Target, a DUF3168 domain-containing protein from Burkholderiales: MANSAEAIVFAALKSLVPNSDGTFRVYPDVAPAGVARPYITYQAVGGPSPNYLNNTVDLQNARMQVNVWADSRSVANSIMQAAIAALAGPAIKATTIGAPVSTYEADTKLYGSREDFSIWFYP

Starting binder, an antibody Fv: VH: QVQLQQSGPRLVRPSQTLSLTCAISGDSVSKRGSDWSWIRQSPSRGLEWLGRTLQLSSQFNYYAVSVKSRITVNPDTSRNQFTLQLNSVTPEDTALYYCARNGTDDEYGDYNHYWGQGTLVTVSS VL: QSALTQPASVSGSPGQSITISCTGTSSDPGYDLLVSWYQQHPDKAPKVLLYDDTDRPSGVSSRFSGSKSGNTASLTISGLQAEDQADYHCSSLDSNGLFVFGGGTKLTVL

Computed backbone of the complex, before any changes:
Amino acid sequence: MANSAEAIVFAALKSLVPNSDGTFRVYPDVAPAGVARPYITYQAVGGPSPNYLNNTVDLQNARMQVNVWADSRSVANSIMQAAIAALAGPAIKATTIGAPVSTYEADTKLYGSREDFSIWFYP
Amino acid sequence: QVQLQQSGPRLVRPSQTLSLTCAISGDSVSKRGSDWSWIRQSPSRGLEWLGRTLQLSSQFNYYAVSVKSRITVNPDTSRNQFTLQLNSVTPEDTALYYCARNGTDDEYGDYNHYWGQGTLVTVSS
Amino acid sequence: QSALTQPASVSGSPGQSITISCTGTSSDPGYDLLVSWYQQHPDKAPKVLLYDDTDRPSGVSSRFSGSKSGNTASLTISGLQAEDQADYHCSSLDSNGLFVFGGGTKLTVL
């Protein structure tokens, strides 16, 4: 089922930002215009090339950047704490890379929290 | 319009538990993004924030270091209220206690926007 | 928890501008403390004037403005009026999710 780092991130984080219609505010790369806050974006920002594994049941790694975007610093930081617990917990065992970085988008008055994760998975 | 109505005892003996209730109208205690605080005020300490419960898909509770070992803040969705429990009180816990809601539905922020009327609690034997 | 320092009192005459300072640092280096300001009249609950250093909630007069330089936030009240006589409190949220209040400033309108 979840056979990519992107799928793992989506599945782990979706319940942090649910919509009432059963959809979730977790998006690859960029969120849709007008998305309700808070929301989460993620993108791959590195990791080993998949082609260097020997084509067996090969364990792969991705470095995934996760951003939480919210209307306040408290909400952004709280959701990032939950995201770290979900990804670094026993089911996924991702490793955080550095402490979360606080960001701010003045034009939209969005508070951001950014964290990179090293995630191991079997494709 | 959010309104906060406090209730609870005005006299508590030392070593007992102080319990206060904040009833909410015009909003839901469990509404996503809502954030509810307890704050107290005394002549010697001024305003002192005690704790809060932030309602997202999970509940996030934060407590001031000075009271962390003794405090609990609990939302109660069925009664649309939230409570303060402060264990093992001493006369230094004598203060005017307020409940508050952080931000509004339209203007989120890390500030206390709606306040209850205040409850003066005396801790003495 | 971080400490916020305010002057104990300030005074001004009607029509003047006054400024109240709030000085503090985060216990977490690199975390930008965002300051909120409250007005409190006797026997009343505090009322928020500003949040995130400079933002005014709906319904708050533009006579109240905020600024920040280094680790000092400032509340400026322009066109001072008799009803501005009150206690003023600053507050911030730290990187651990904890609020702290300053000691308060009594404003006297002469």

The site centres on a target helix running from Arg73 through Ala82 and on the loop leading into it, Asp71 and Ser72. CDR-H2 lies along the helix and reaches across to Ser15 and Leu16, while CDR-H3 meets the loop and the helix's first turn. VL touches that same turn, along with the strand residues Lys109 and Tyr111.

Binder residues are marked VH or VL, and unmarked residues belong to the target. Numbering is sequential along each chain and follows no antibody scheme. Nothing here has been measured: all structures and effects on binding are computed predictions. Each candidate is compared with the template, the best design up to that point.

The first candidate is VH Ser57Asn, in CDR-H2. The serine hydrogen-bonds to the backbone of Ser15 and Leu16 and rests against Leu16 and Pro18. Under this mutation, the predicted affinity moves downward. The candidate cannot be placed reliably on the target, so its contacts are unknown. A short hydroxyl side chain probably suits this close approach to the backbone better than a longer amide. The starting design remains the template.

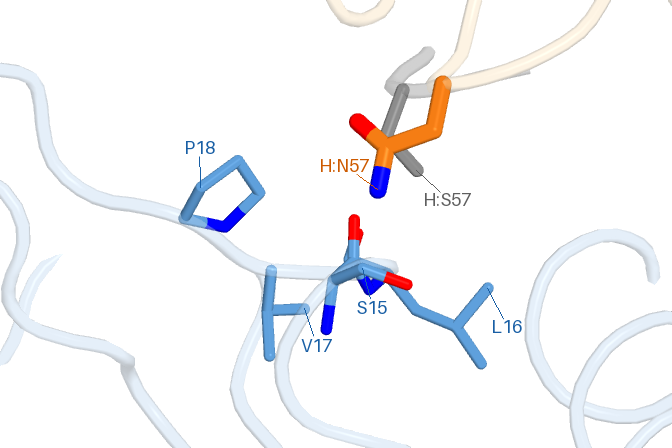
VH Ser57Asn laid onto the template's pose, with the old side chain in gray, the new one in orange, and target Ser15, Leu16, Val17 and Pro18 in blue. Each close-up shows one of several predicted models, with close polar atoms joined by dashes; some don't hold up in repeat predictions, and the text doesn't count them.

VH Tyr108Lys replaces a CDR-H3 ring that lies against Asp71. The prediction classes affinity as compromised, and the mutation is dropped. No dependable bound arrangement emerges. Although a lysine could in principle pair with the aspartate, a nearby opposite charge is apparently not enough to make a long, flexible side chain useful here.

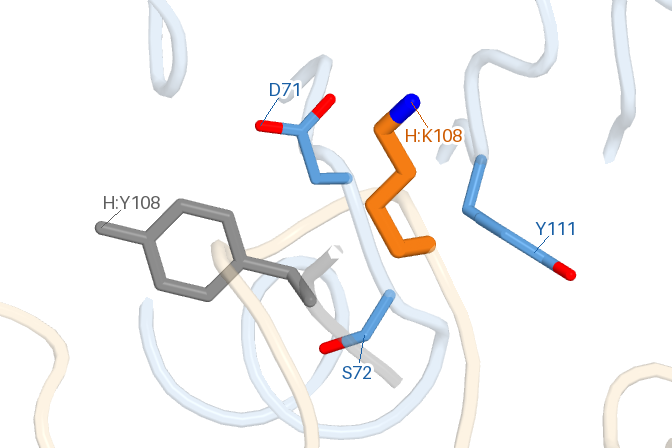
VH Tyr108Lys laid onto the template's pose, with target Asp71, Ser72 and Tyr111.

VH Tyr108Pro exchanges the same tyrosine, beside Asp71, for proline. In this case the binder is expected to end up binding better. Proline also sits against Asp71, so no new partner accounts for the gain. Its ring restricts the backbone and may hold CDR-H3 in a suitable shape, which neither tyrosine nor lysine would enforce. This candidate becomes the template.

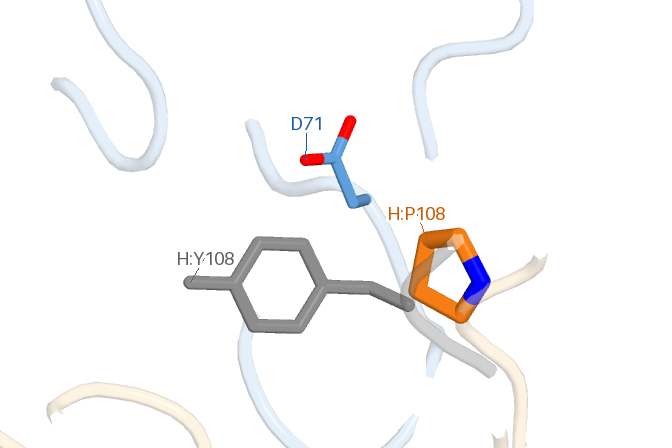
VH Tyr108Pro with target Asp71.

VH Phe60Ile alters a CDR-H2 residue that covers Ser78 and Ala82, one helical turn apart. Once it is introduced, the modelled interaction with the target weakens. Isoleucine only grazes Ser78 and no longer reaches Ala82. Both side chains are hydrophobic, so the likely difference is the reach and flat face of the ring over these small residues. The phenylalanine stays.

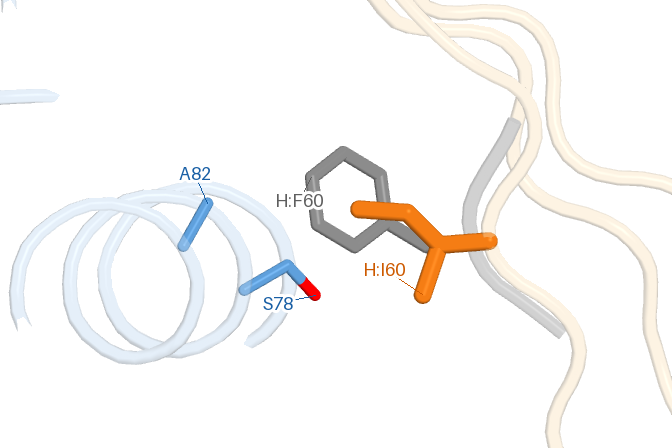
VH Phe60Ile with target Ser78 and Ala82.

VH Asp110Ser changes the CDR-H3 aspartate that hydrogen-bonds to the backbone of Arg73 and Ser74 and leans on Ser74. The mutation is predicted to weaken binding greatly, and it is not kept. There is no trustworthy pose to inspect. The first turn of a helix exposes backbone NH groups and carries partial positive charge, so the carboxylate probably caps it in a way that a shorter, neutral serine cannot.

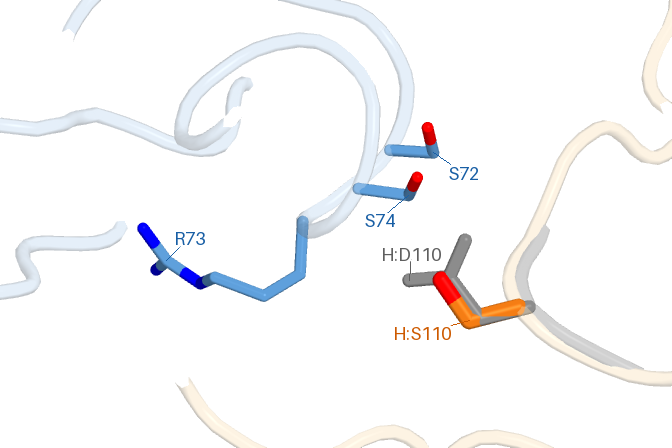
VH Asp110Ser laid onto the template's pose, with target Ser72, Arg73 and Ser74.

VH Arg32Phe lies in CDR-H1, where the arginine sits close to the target's similarly charged Arg25. With this mutation, the computed affinity moves upward. Phenylalanine settles against the loop residue Pro38, although VL Tyr31 loses its contact with Arg73. The gain plausibly comes from removing charge repulsion, from adding a ring-on-proline contact, or from both. The template now carries VH Arg32Phe + VH Tyr108Pro.

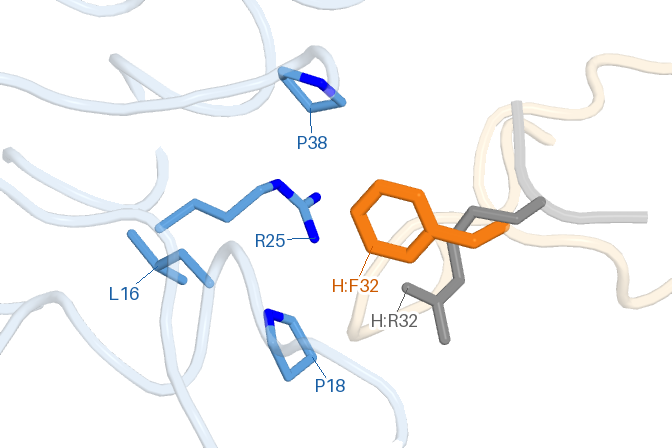
VH Arg32Phe with target Leu16, Pro18, Arg25 and Pro38.

VH Arg52Ser shortens a CDR-H2 side chain that hydrogen-bonds to Ser74. Predicted affinity is severely compromised, so the arginine is retained. Serine makes no lasting contact with the target, and other residues rearrange. VH Tyr62 moves its hydrogen bond from Ser78 to Ser74, VH Ser57 comes off Leu16, and VH Asp110 shifts its packing to Arg73 while adding a bond to Ser74. The long arginine seems both to hold Ser74 and to keep CDR-H2 aligned on the helix.

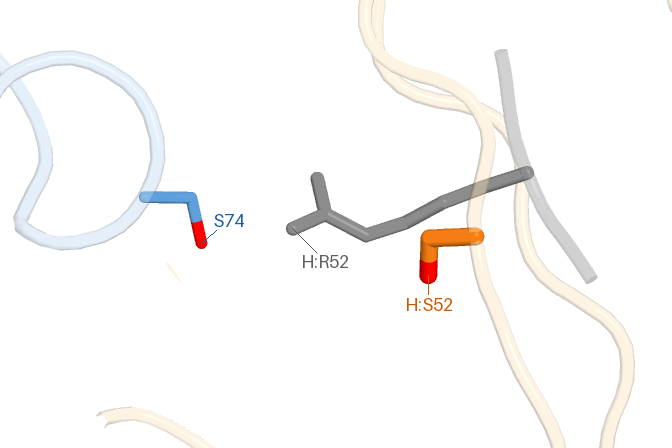
VH Arg52Ser with target Ser74.

VH Asp110Lys reverses the charge of the residue bonded to the backbone of Arg73 and Ser74. As modelled, the binder ends up binding far worse, and the template is unchanged. Its position on the target is uncertain. Lysine cannot accept hydrogen bonds from backbone NH groups, and its positive charge is probably unwelcome beside Arg73 and the start of the helix.

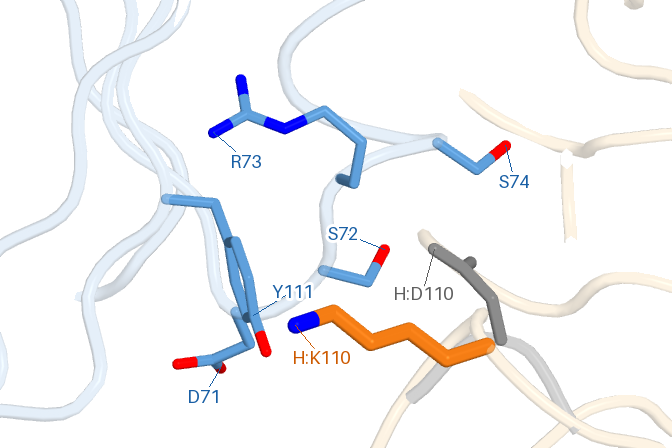
VH Asp110Lys laid onto the template's pose, with target Asp71, Ser72, Arg73, Ser74 and Tyr111.

VH Asp35Leu puts a hydrophobic residue in place of a CDR-H1 aspartate that only brushes Ser74. Once it is in place, the predicted interaction weakens sharply, and the candidate is set aside. Leucine touches Ser74 just as lightly. VH Ser57 loses Leu16 and VH Phe60 loses Ser78, while VH Tyr62, VH Asp110 and VL Leu93 gain contacts on the helix. The direct contact does not explain the loss, which suggests an indirect role for the aspartate.

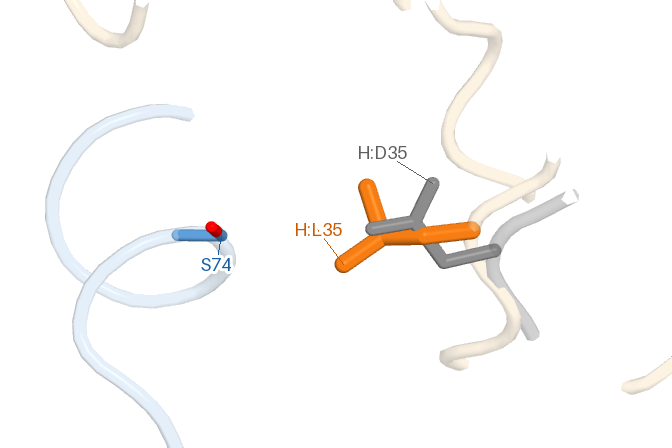
VH Asp35Leu with target Ser74.

VH Asp35His places a polar ring at the same position, at the fringe of Ser74. It greatly weakens computed binding and is not carried forward. Histidine also scarcely meets Ser74, while VH Phe60 leaves Ser78 and VH Asp110 loses its bond to the Arg73 backbone. Polarity alone appears insufficient, and the added bulk or missing negative charge may disturb the surrounding loops.

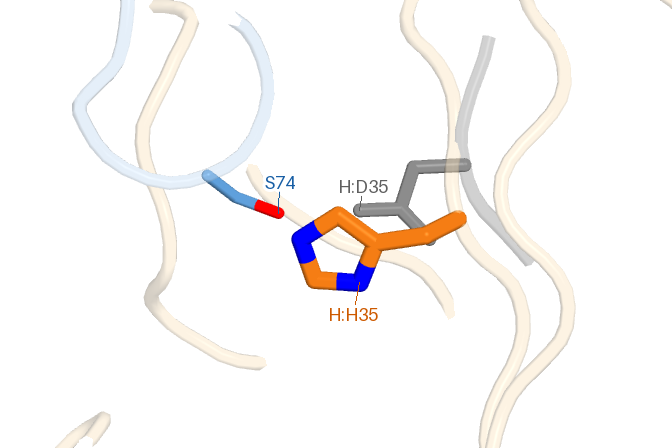
VH Asp35His with target Ser74.

VH Asp35Tyr swaps that aspartate, with its marginal Ser74 contact, for a larger aromatic residue. Under this mutation, the expected affinity moves steeply downward. Tyrosine does press against Ser74, and VH Asp110 gains a hydrogen bond to Ser72, so the contacts do not account for the result. All three replacements are bulkier than aspartate and lack its negative charge, suggesting that a small acidic residue supports the binding surface from within. The template keeps VH Asp35.

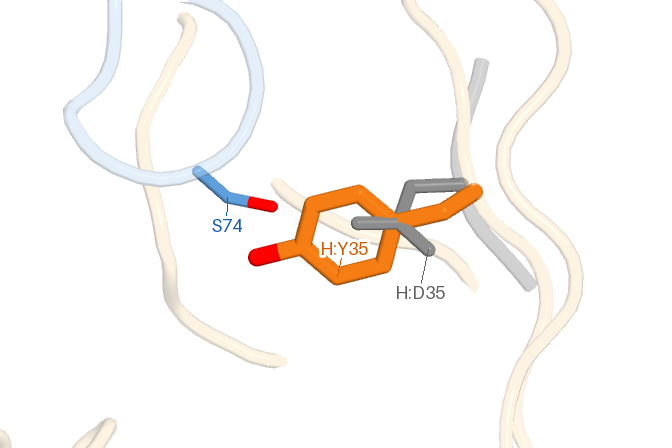
VH Asp35Tyr with target Ser74.

VL Gly97Asn adds a side chain in CDR-L3, where glycine has no consistent contact with the target. The predicted affinity is improved. Asparagine hydrogen-bonds to the Ser74 backbone and to Asn77 and Ser78, and fits against Ser74 and Asn77. Elsewhere, VH Asp110 adds a bond to Ser74, VL Leu34 meets Arg73, and VL Leu93 moves from Ser74 to Arg73. An amide both donates and accepts hydrogen bonds, which likely suits this polar helix face. The mutation joins the template.

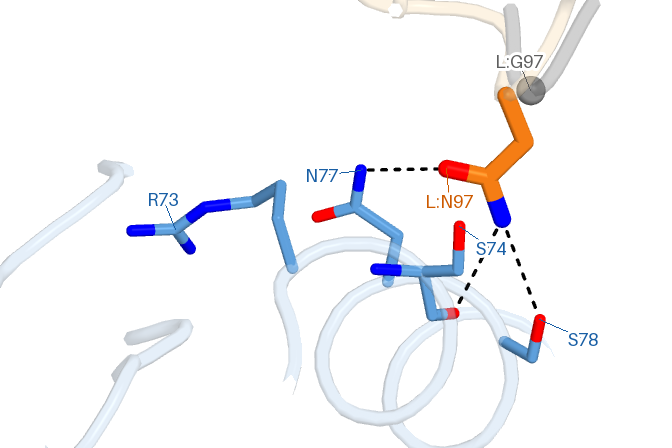
VL Gly97Asn with target Arg73, Ser74, Asn77 and Ser78.

VH Asp110Gly removes a side chain that now bonds to Ser74 itself as well as to the backbone of Arg73 and Ser74. Here the binder is predicted to end up binding much worse, and the aspartate stays. The complex cannot be modelled with confidence. Serine, lysine and glycine differ widely in size and chemistry, so the missing carboxylate is the simplest explanation for all three results.

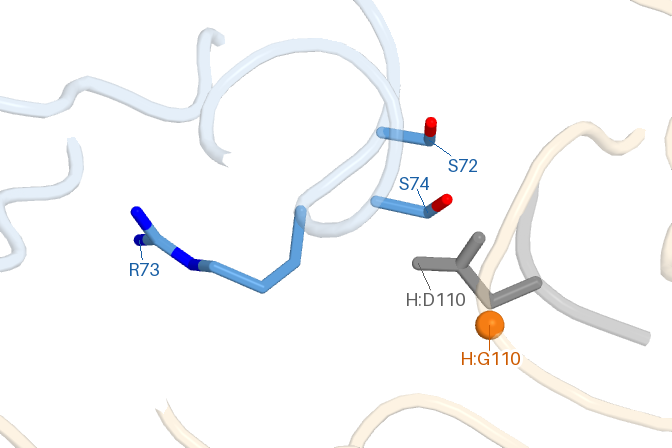
VH Asp110Gly laid onto the template's pose, with target Ser72, Arg73 and Ser74.

VH Gly109Pro changes the CDR-H3 glycine between VH Pro108 and VH Asp110, which just skims Ser72. Once this proline is introduced, the computed interaction weakens greatly. Proline makes only faint contact with Ser72, Ser74 and Val75. VH Pro108 slides from Asp71 to Ser72, and VH Asp110 loses its packing and backbone bond at Ser74, though VH Ser57 gains a bond to the Leu16 backbone. Glycine probably permits a turn that aims the aspartate at the helix, and it is retained.

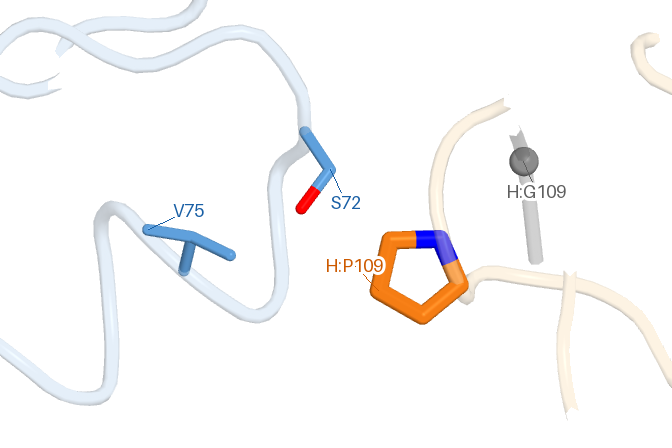
VH Gly109Pro, with the template laid onto the candidate's pose, beside target Ser72 and Val75.

VL Asn97Lys replaces the amide that bonds to Asn77, Ser78 and the Ser74 backbone. The mutation weakens predicted binding and is dropped. Lysine lies against Ser74 but makes none of those hydrogen bonds, while VH Phe60 loses Ala82 and VL Leu34 loses Arg73. Taken with the glycine comparison, this suggests that the position rewards well-placed hydrogen bonds more than simple filling of space.

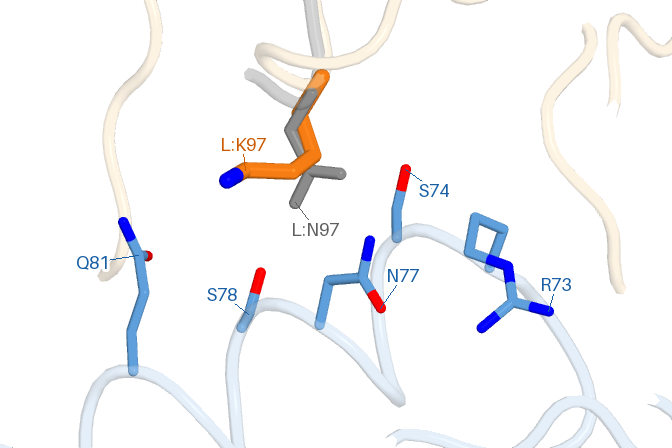
VL Asn97Lys with target Arg73, Ser74, Asn77, Ser78 and Gln81.

VL Tyr51Phe removes the hydroxyl from a framework tyrosine that hydrogen-bonds to Lys109. Under this mutation, the modelled affinity hardly moves. Phenylalanine has no persistent contact with the target. The lost bond seems to contribute little, perhaps because Lys109 still has its salt bridge to VL Asp55. The template stays as it is.

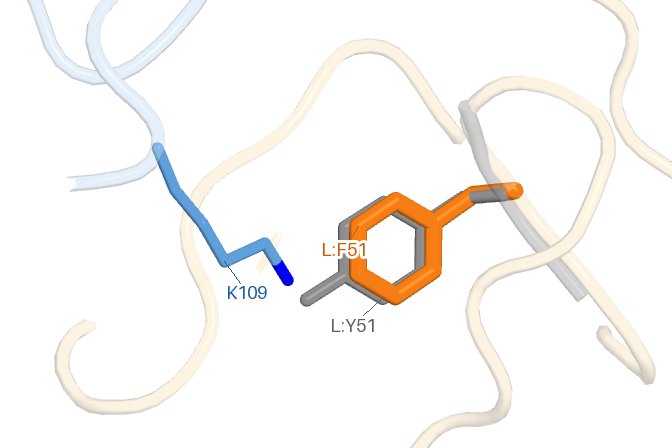
VL Tyr51Phe with target Lys109.

The best design of the series carries VH Arg32Phe + VH Tyr108Pro + VL Gly97Asn. It is predicted to bind far better than the starting binder, and its interface is modelled with confidence.

Final binder: VH: QVQLQQSGPRLVRPSQTLSLTCAISGDSVSKFGSDWSWIRQSPSRGLEWLGRTLQLSSQFNYYAVSVKSRITVNPDTSRNQFTLQLNSVTPEDTALYYCARNGTDDEPGDYNHYWGQGTLVTVSS VL: QSALTQPASVSGSPGQSITISCTGTSSDPGYDLLVSWYQQHPDKAPKVLLYDDTDRPSGVSSRFSGSKSGNTASLTISGLQAEDQADYHCSSLDSNNLFVFGGGTKLTVL

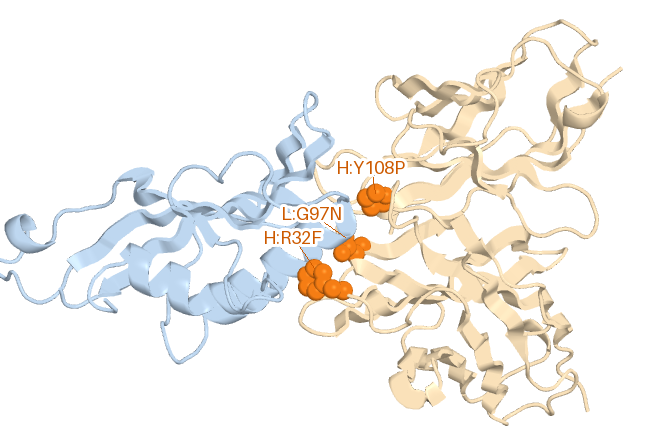
The whole final complex, with the target in pale blue, the binder in pale orange and the side chains that differ from the start as orange spheres.

The predictions favor a binder built around the start of the target helix, with a carboxylate at VH 110 for the backbone of Arg73 and Ser74, arginine at VH 52 to reach Ser74, and asparagine at VL 97 for Ser74, Asn77 and Ser78. Proline at VH 108, glycine at VH 109 and aspartate at VH 35 appear to support this arrangement, though the latter two hardly touch the target. Further out, they favor aromatic rings at VH 60, over Ser78 and Ala82, and at VH 32, against Pro38, with a small serine at VH 57 beside Leu16. VH Leu54 and VH Leu56 on Val75, VL Asp52 on Tyr111 and VL Asp55 on Lys109 also persist, but are untested by mutation. VL 51 accepts either tyrosine or phenylalanine.

The largest predicted penalties come from replacing VH Asp110, shortening VH Arg52, putting proline at VH 109, or placing a bulkier, non-acidic residue at VH 35. The predictions also disfavor arginine at VH 32, next to the target's Arg25, and lysine at VH 108 or VL 97.